Biochemist: A tryptophan in a target loop stands out at this site on the bifunctional (p)ppGpp synthetase/guanosine-3',5'-bis(diphosphate) 3'-pyrophosphohydrolase from Pseudomonadaceae.

The target sequence is: MSAPTMSTHLADHYNQAWLFAARAHRNQTLSGSPLPYLVHLGMVANELLAADRDGAIERLGETLQIAVLHDTLEDTATSPEELRQQFGEFVCAGVQALSKRVGDGPKRSLDDYLQALAEGPAQYALVKLCDRITNLQPPPQTWNQDKIANYHQESQLILARLGHAHAATARRLREKIEHYRQYY

The starting 91-residue minibinder is: MSRKLSDEEWVELLRSADSPREGVDLLRDAVAQGFPDAVEALQAILAEQAGSFSPDDRAYVSGRPFANAMELARQGDVDDDDDARRLGRRR

Backbone model:
């Protein structure tokens, strides 16, 4: 018999992914800032944990790991094999689903990206909802009204395609989208 | 209507960046406003500055976020999600 598998505590799931993401993103900052990219990842994880309080999320520990790791394939030298080996297939497939591009591969169209998320496990779509919620802050000063309107419209599309994943999170995203109208 | 910068003004603005990260932030603005040689200009500027890069700057220009930003810029594009997370005022 292999070593007994302990029931992994949610904090242990988080810490394993957090340490991995910290190493993978160590030289990355938020654009226009010296702040580490981990700040964004923490915000997405926080949205997911808040969502769980308003409607229980199946496989929460693994879903939280996906939230923390969601940019590793897109933004770092991390390979799918590394994710699969350390976090398992569900986490690896989730990060792949949330990556518009892996490595030097082609970027998926928005429609293909959202269709794949909508057809996949609800947990993957939910992480995308949480990610968009964190991005709907006051827009950058450099955006003109057309860019702001386009981002608002893209957010409406994300809600329409993925809102089925988690009712409370869809409601929160809808509130953020409604608030966003004031910027244009 | 805000005044559109000339190609020379864009090159001067890109050269004024305090770091390669700031240079890429300005590159995104230059691409969005239609400066056709933005990538070539930034590459030339960074090549001139390479001897003075800090270890952090050297790591950044060798990393995937930099490579991705440059590739999108060559296509006339920016990553809207990354830009949406951009804090307001530049340093």

Structural biologist: The structures here are computed, so every effect on binding is a prediction, not a measurement. Each binder mutant is built on and compared with the incumbent, the best design so far, and only a predicted gain replaces it.

Biochemist: What does Leu72Asp do in helix 5?

Structural biologist: The leucine only grazes target Lys107. The mutation brings a predicted gain and is carried forward. Aspartate forms salt bridges with target Arg101 and Lys107, so complementary charge probably helps. The pose also shifts: binder Ser2 and Leu13 reach the target's Trp143 loop, while binder Arg21 leaves target Asn27 and Thr29.

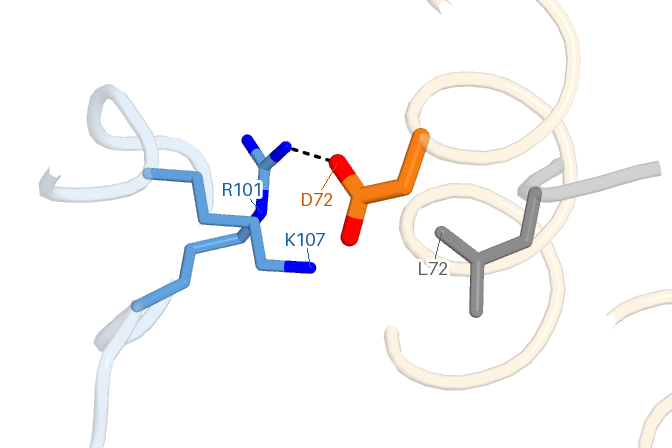
Leu72Asp, with the old side chain gray, the new one orange, and target Arg101 and Lys107 blue. These views use one predicted model apiece and draw its polar contacts as dashes; only those that persist from model to model count as bonds in the text.

Biochemist: And Ala32Met, in helix 2?

Structural biologist: Alanine rests against target Lys147. Predicted binding hardly changes, so the incumbent stays. Methionine adds target Trp143, but binder Ser2 and Leu13 lose their contacts, perhaps cancelling the benefit.

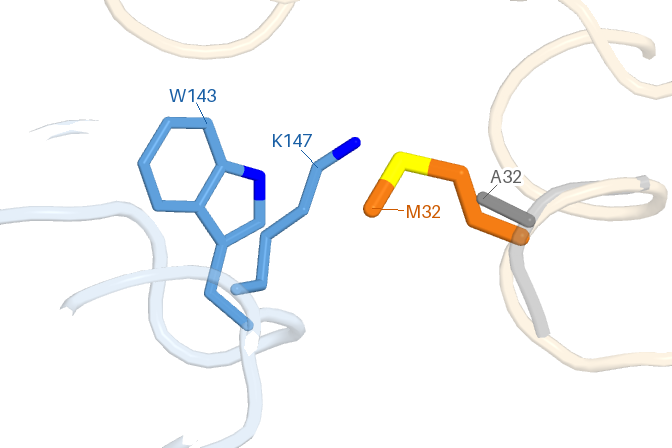
Ala32Met by target Trp143 and Lys147, with the old binder laid onto the new pose.

Biochemist: What about Arg28Asp, on the same helix?

Structural biologist: The arginine, initially hydrogen-bonded to target Ser31, now just brushes target Lys147. The predicted loss is large, with no reliable pose. So faint a contact doesn't explain that.

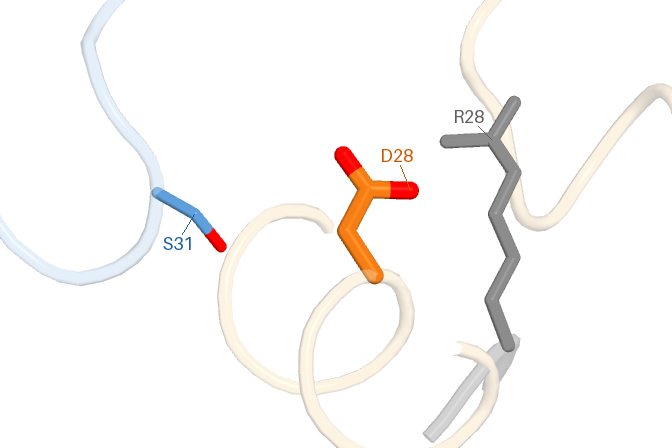
Arg28Asp laid onto the earlier pose, with target Ser31.

Biochemist: How does Leu13Gln fare?

Structural biologist: This helix 1 leucine leans on target Thr142. The modelled interaction holds about steady, and leucine stays. Glutamine scarcely reaches the threonine, suggesting that this packing contributes little.

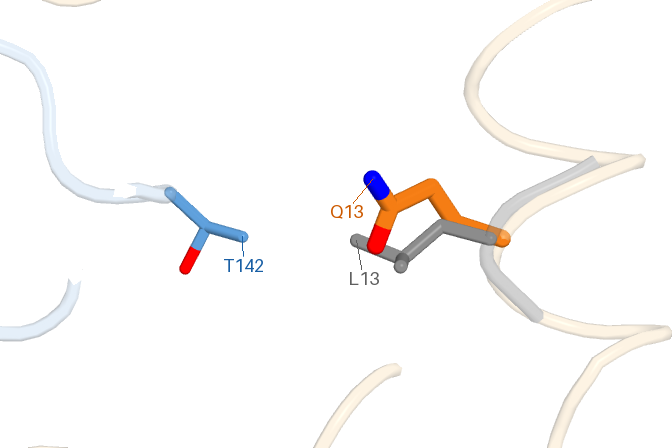
Leu13Gln beside target Thr142.

Biochemist: And Asp29Ser + Ala32Met + Asp72Asn?

Structural biologist: In helix 2, Asp29 hydrogen-bonds to target Thr142 and Trp143 and pairs with target Lys147, which Ala32 also touches. Asp72 bridges target Arg101 and Lys107. This mutant is predicted to bind far more weakly and cannot be placed confidently. Losing acids that face basic residues may be responsible, though no single mutation can be blamed.

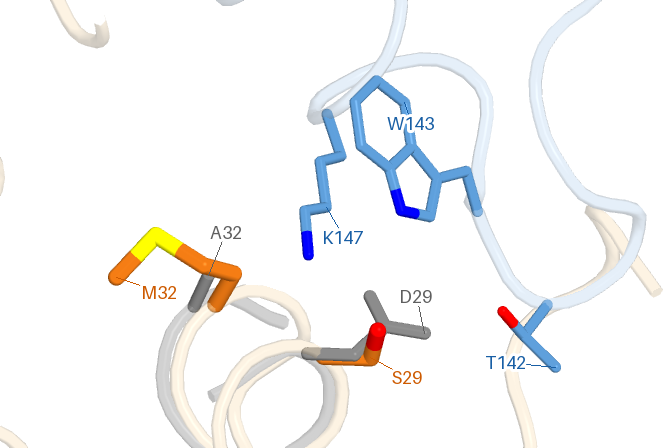
Asp29Ser + Ala32Met laid onto the earlier pose, with target Thr142, Trp143 and Lys147.

Biochemist: What happens with Gln33Asp?

Structural biologist: From helix 2, glutamine hydrogen-bonds to target Thr142 and Asn144 and lies against Trp143 and Lys147. The modelled interaction gets much stronger, making this the incumbent. Aspartate keeps only a hydrogen bond to target Asn144. Binder Lys4 now bonds to target Gln141, and binder Trp10 and Asp29 pack against target Thr142, while binder Ser2 and Leu13 let go. A short acid may suit the nearby target lysine and let the loop settle differently.

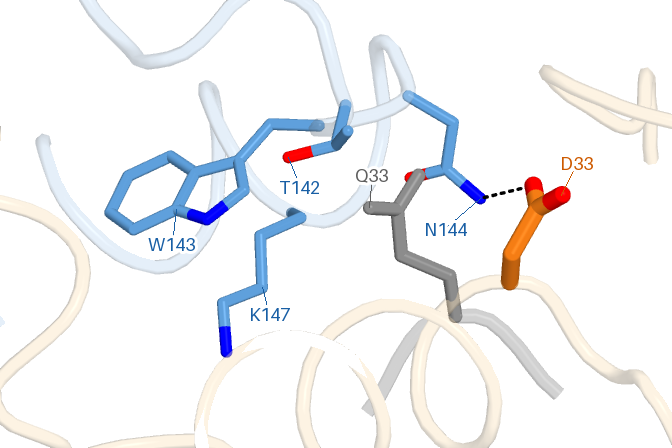
Gln33Asp with target Thr142, Trp143, Asn144 and Lys147.

Biochemist: What of Glu22Asp + Asp72Pro + Arg89Lys?

Structural biologist: Glu22 in helix 2 and Arg89 in the tail skim target Gly32, the arginine also Gln141, while Asp72 holds its salt bridges. A large predicted loss follows, without a dependable pose. Proline removes the charge and may distort helix 5, but its effect isn't isolated.

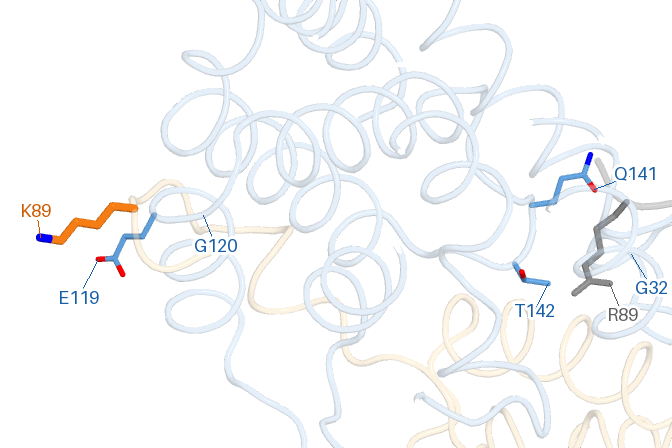
Arg89Lys laid onto the earlier pose, with target residues including Gly32, Gln141 and Thr142.

Biochemist: And Glu71Gln, in helix 5?

Structural biologist: The glutamate has no persistent target partner in the incumbent. Predicted binding is essentially unchanged, so it stays. Glutamine finds no partner either, which probably explains the indifference.

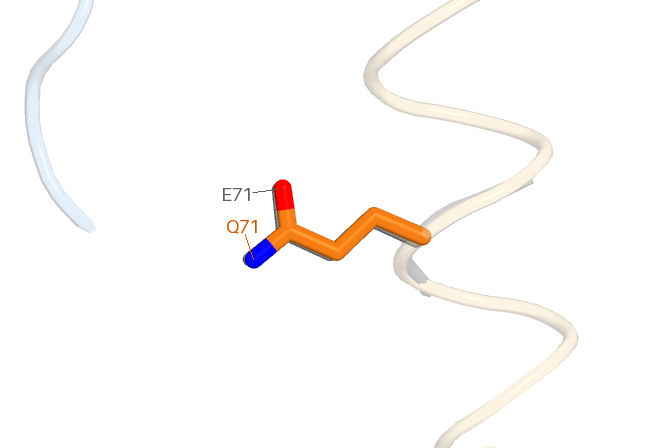
Glu71Gln, with no target residue close enough to draw.

Biochemist: Next door, what does Asp72Trp do?

Structural biologist: Aspartate pairs with target Arg101 and Lys107. Tryptophan is predicted to destabilize the complex severely, leaving no trustworthy pose. A bulky neutral ring presumably cannot replace that charge pairing.

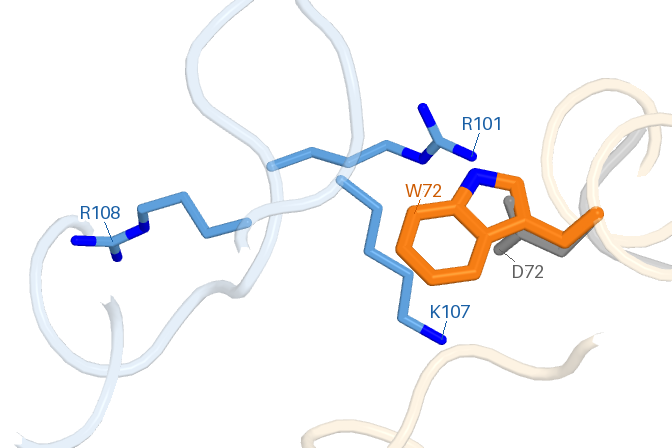
Asp72Trp laid onto the earlier pose, with target Arg101, Lys107 and Arg108.

Biochemist: How about Leu5Tyr?

Structural biologist: This leucine, in the N-terminal loop, makes no lasting target contact. The mutant is predicted to bind more tightly and becomes the incumbent. Tyrosine reaches target Thr142, and binder Glu22 hydrogen-bonds to the backbone of target Gly32. The ring likely supplies packing beyond leucine's reach.

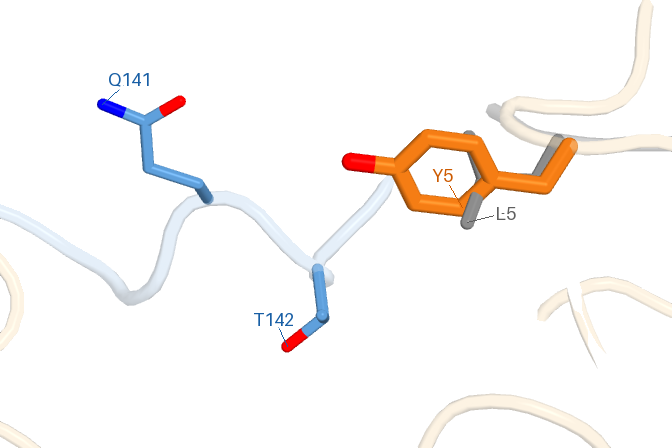
Leu5Tyr with target Gln141 and Thr142.

Biochemist: And Asp82Ser, in helix 6?

Structural biologist: The aspartate lacks a consistent target partner. The prediction is about level, so the incumbent remains. Serine grazes target Tyr37, and binder Arg85 gains hydrogen bonds to target His40 and Asn135, without evident benefit.

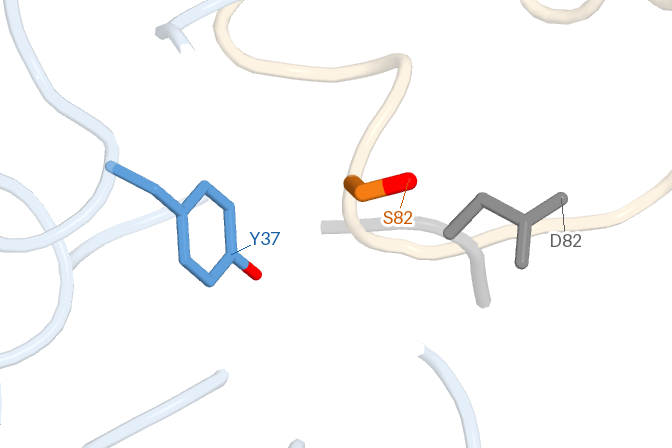
Asp82Ser near target Tyr37.

Biochemist: What does Asp33Thr do?

Structural biologist: Aspartate hydrogen-bonds to target Asn144. The modelled interaction gets weaker. Threonine merely rests against that asparagine, and binder Lys4 loses contact with it. Since glutamine also bonds there yet fares worse than aspartate, charge or fit probably matters beyond the hydrogen bond.

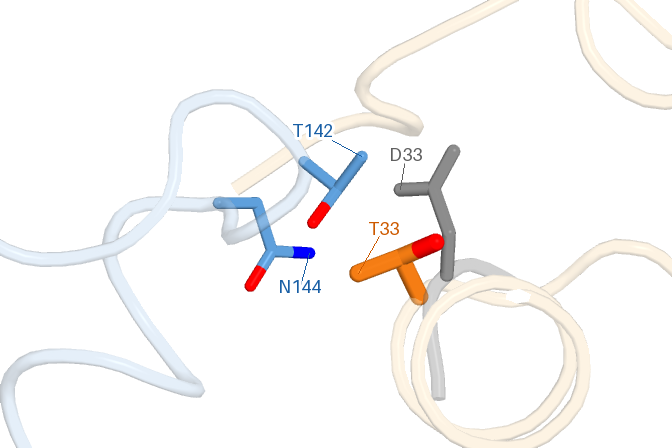
Asp33Thr with target Thr142 and Asn144.

Biochemist: And Asp77Asn?

Structural biologist: This loop aspartate forms a salt bridge with target Lys107. Predicted binding barely moves, and aspartate stays. Asparagine keeps the packing and bonds to that lysine through its own backbone, so this charge seems dispensable.

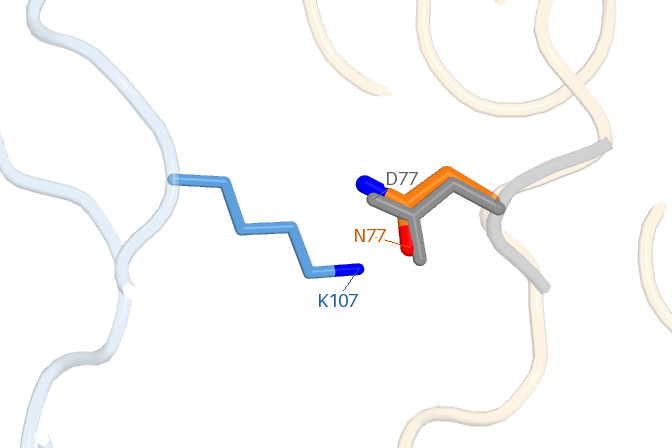
Asp77Asn beside target Lys107.

Biochemist: How does Lys4Met fare?

Structural biologist: This loop lysine bonds to the backbone of target Gln141 and touches Asn144. The result is a predicted loss. Methionine lies against target Trp143 and Asn144, but that apparently cannot replace the hydrogen bond.

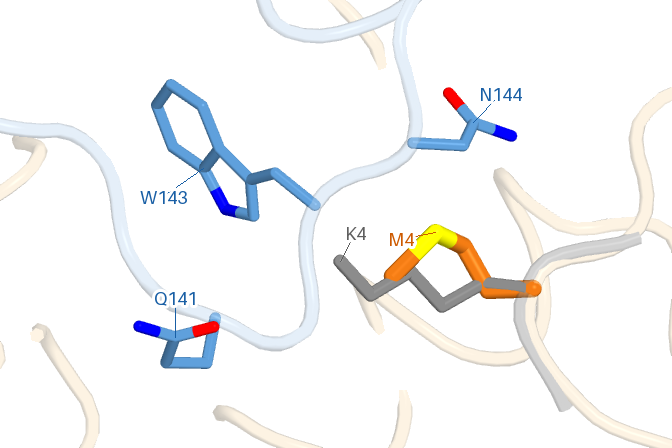
Lys4Met with target Gln141, Trp143 and Asn144.

Biochemist: What about Asp25Pro, in helix 2?

Structural biologist: Aspartate hydrogen-bonds to target Ser31. The modelled interaction is much the same, leaving the incumbent in place. Proline hardly meets the serine, and contacts elsewhere with target Asp75 and Thr76 are lost, but new bonds from helix 6 to target Tyr37, His40 and Asn135 may compensate.

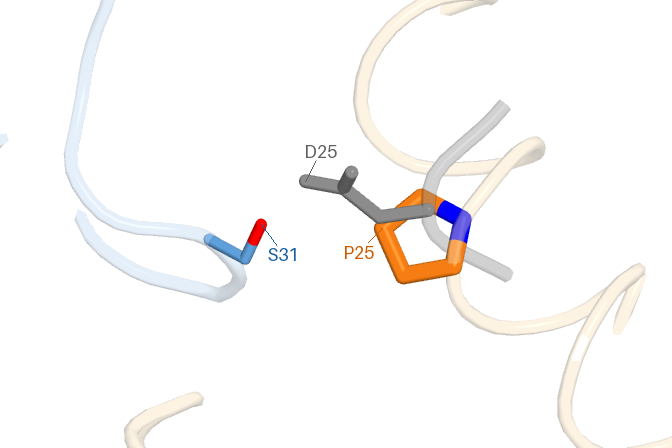
Asp25Pro near target Ser31.

Biochemist: And Asp25Ser + Asp83Ser + Arg89Val?

Structural biologist: Asp25 bonds to target Ser31, Asp83 in helix 6 has no stable partner, and Arg89 skims target Gly32 and Gln141. The combination is predicted to stabilize the complex and is carried forward. Ser25 keeps the hydrogen bond, Ser83 bonds to and rests against target Trp143, and Val89 meets target Gln141. Binder Asp81 also gains a bond to target Tyr151. A closer fit around the tryptophan loop may help, but no mutation earns separate credit.

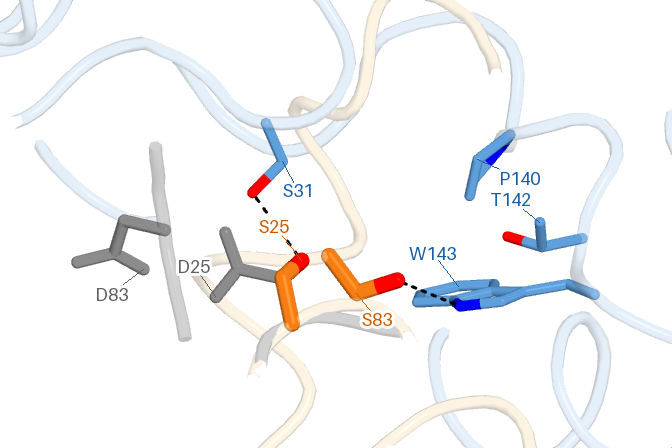
Asp83Ser + Asp25Ser with target Ser31, Pro140, Thr142 and Trp143, the old binder laid onto the new pose.

Biochemist: What does Arg21Tyr do?

Structural biologist: This helix 2 arginine touches target Gln28 and bonds to the backbone of target Asp75. Predicted binding is comparable, so arginine stays. Tyrosine preserves those contacts and adds target Asn27, apparently an even exchange.

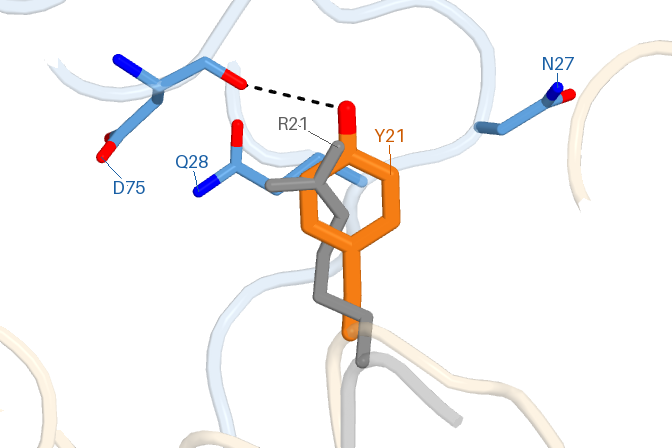
Arg21Tyr with target Asn27, Gln28 and Asp75.

Biochemist: And Asp29Glu?

Structural biologist: Aspartate hydrogen-bonds to target Thr142 and Trp143. There is no clear predicted change, and the incumbent stands. Glutamate keeps the threonine but loses the tryptophan, while target Asn144 trades its bond from binder Asp33 to binder Ser2. Either acid seems acceptable.

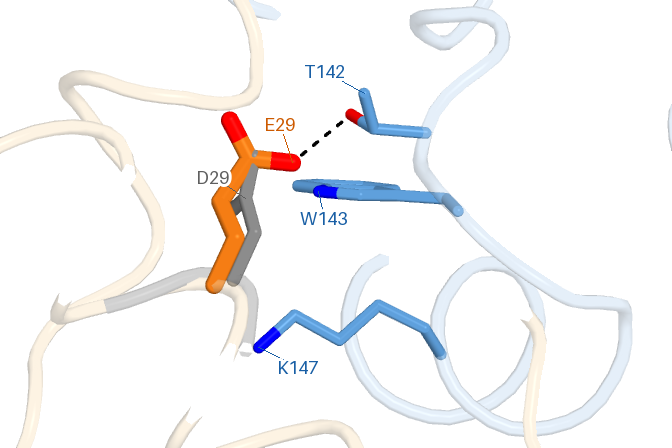
Asp29Glu with target Thr142, Trp143 and Lys147.

Biochemist: Which design comes out best?

Structural biologist: The one carrying Leu5Tyr + Asp25Ser + Gln33Asp + Leu72Asp + Asp83Ser + Arg89Val. It is predicted to bind far more tightly than the start, with a confidently modelled interface.

Its sequence is: MSRKYSDEEWVELLRSADSPREGVSLLRDAVADGFPDAVEALQAILAEQAGSFSPDDRAYVSGRPFANAMEDARQGDVDDDDSARRLGVRR

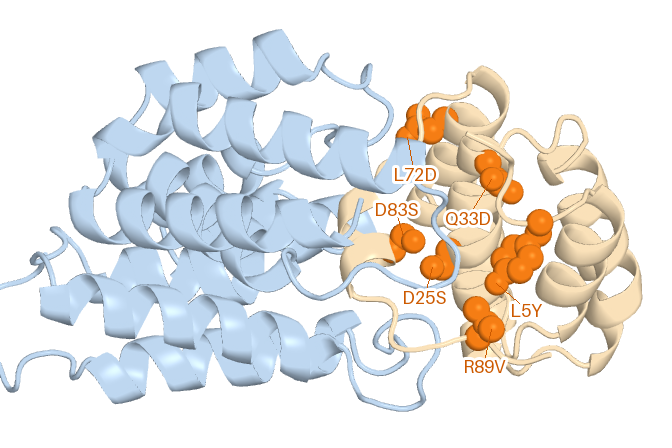
The final complex, with the target pale blue, the binder pale orange, and side chains that differ from the start as orange spheres.

Biochemist: So what does this target want from a binder?

Structural biologist: The predictions favor aspartate at binder position 72, facing target Arg101 and Lys107, and at 33, facing target Asn144. Along the tryptophan loop they favor lysine at 4 and tyrosine at 5, and accept either acid at 29. Serines at 25 and 83 with valine at 89 help as a set. Binder Asp80, Asp81 and Arg85 also pair with opposite charges on the target, though no mutant tests them. The predictions argue against aspartate at 28, threonine at 33, methionine at 4, and giving up the negative charge at 72.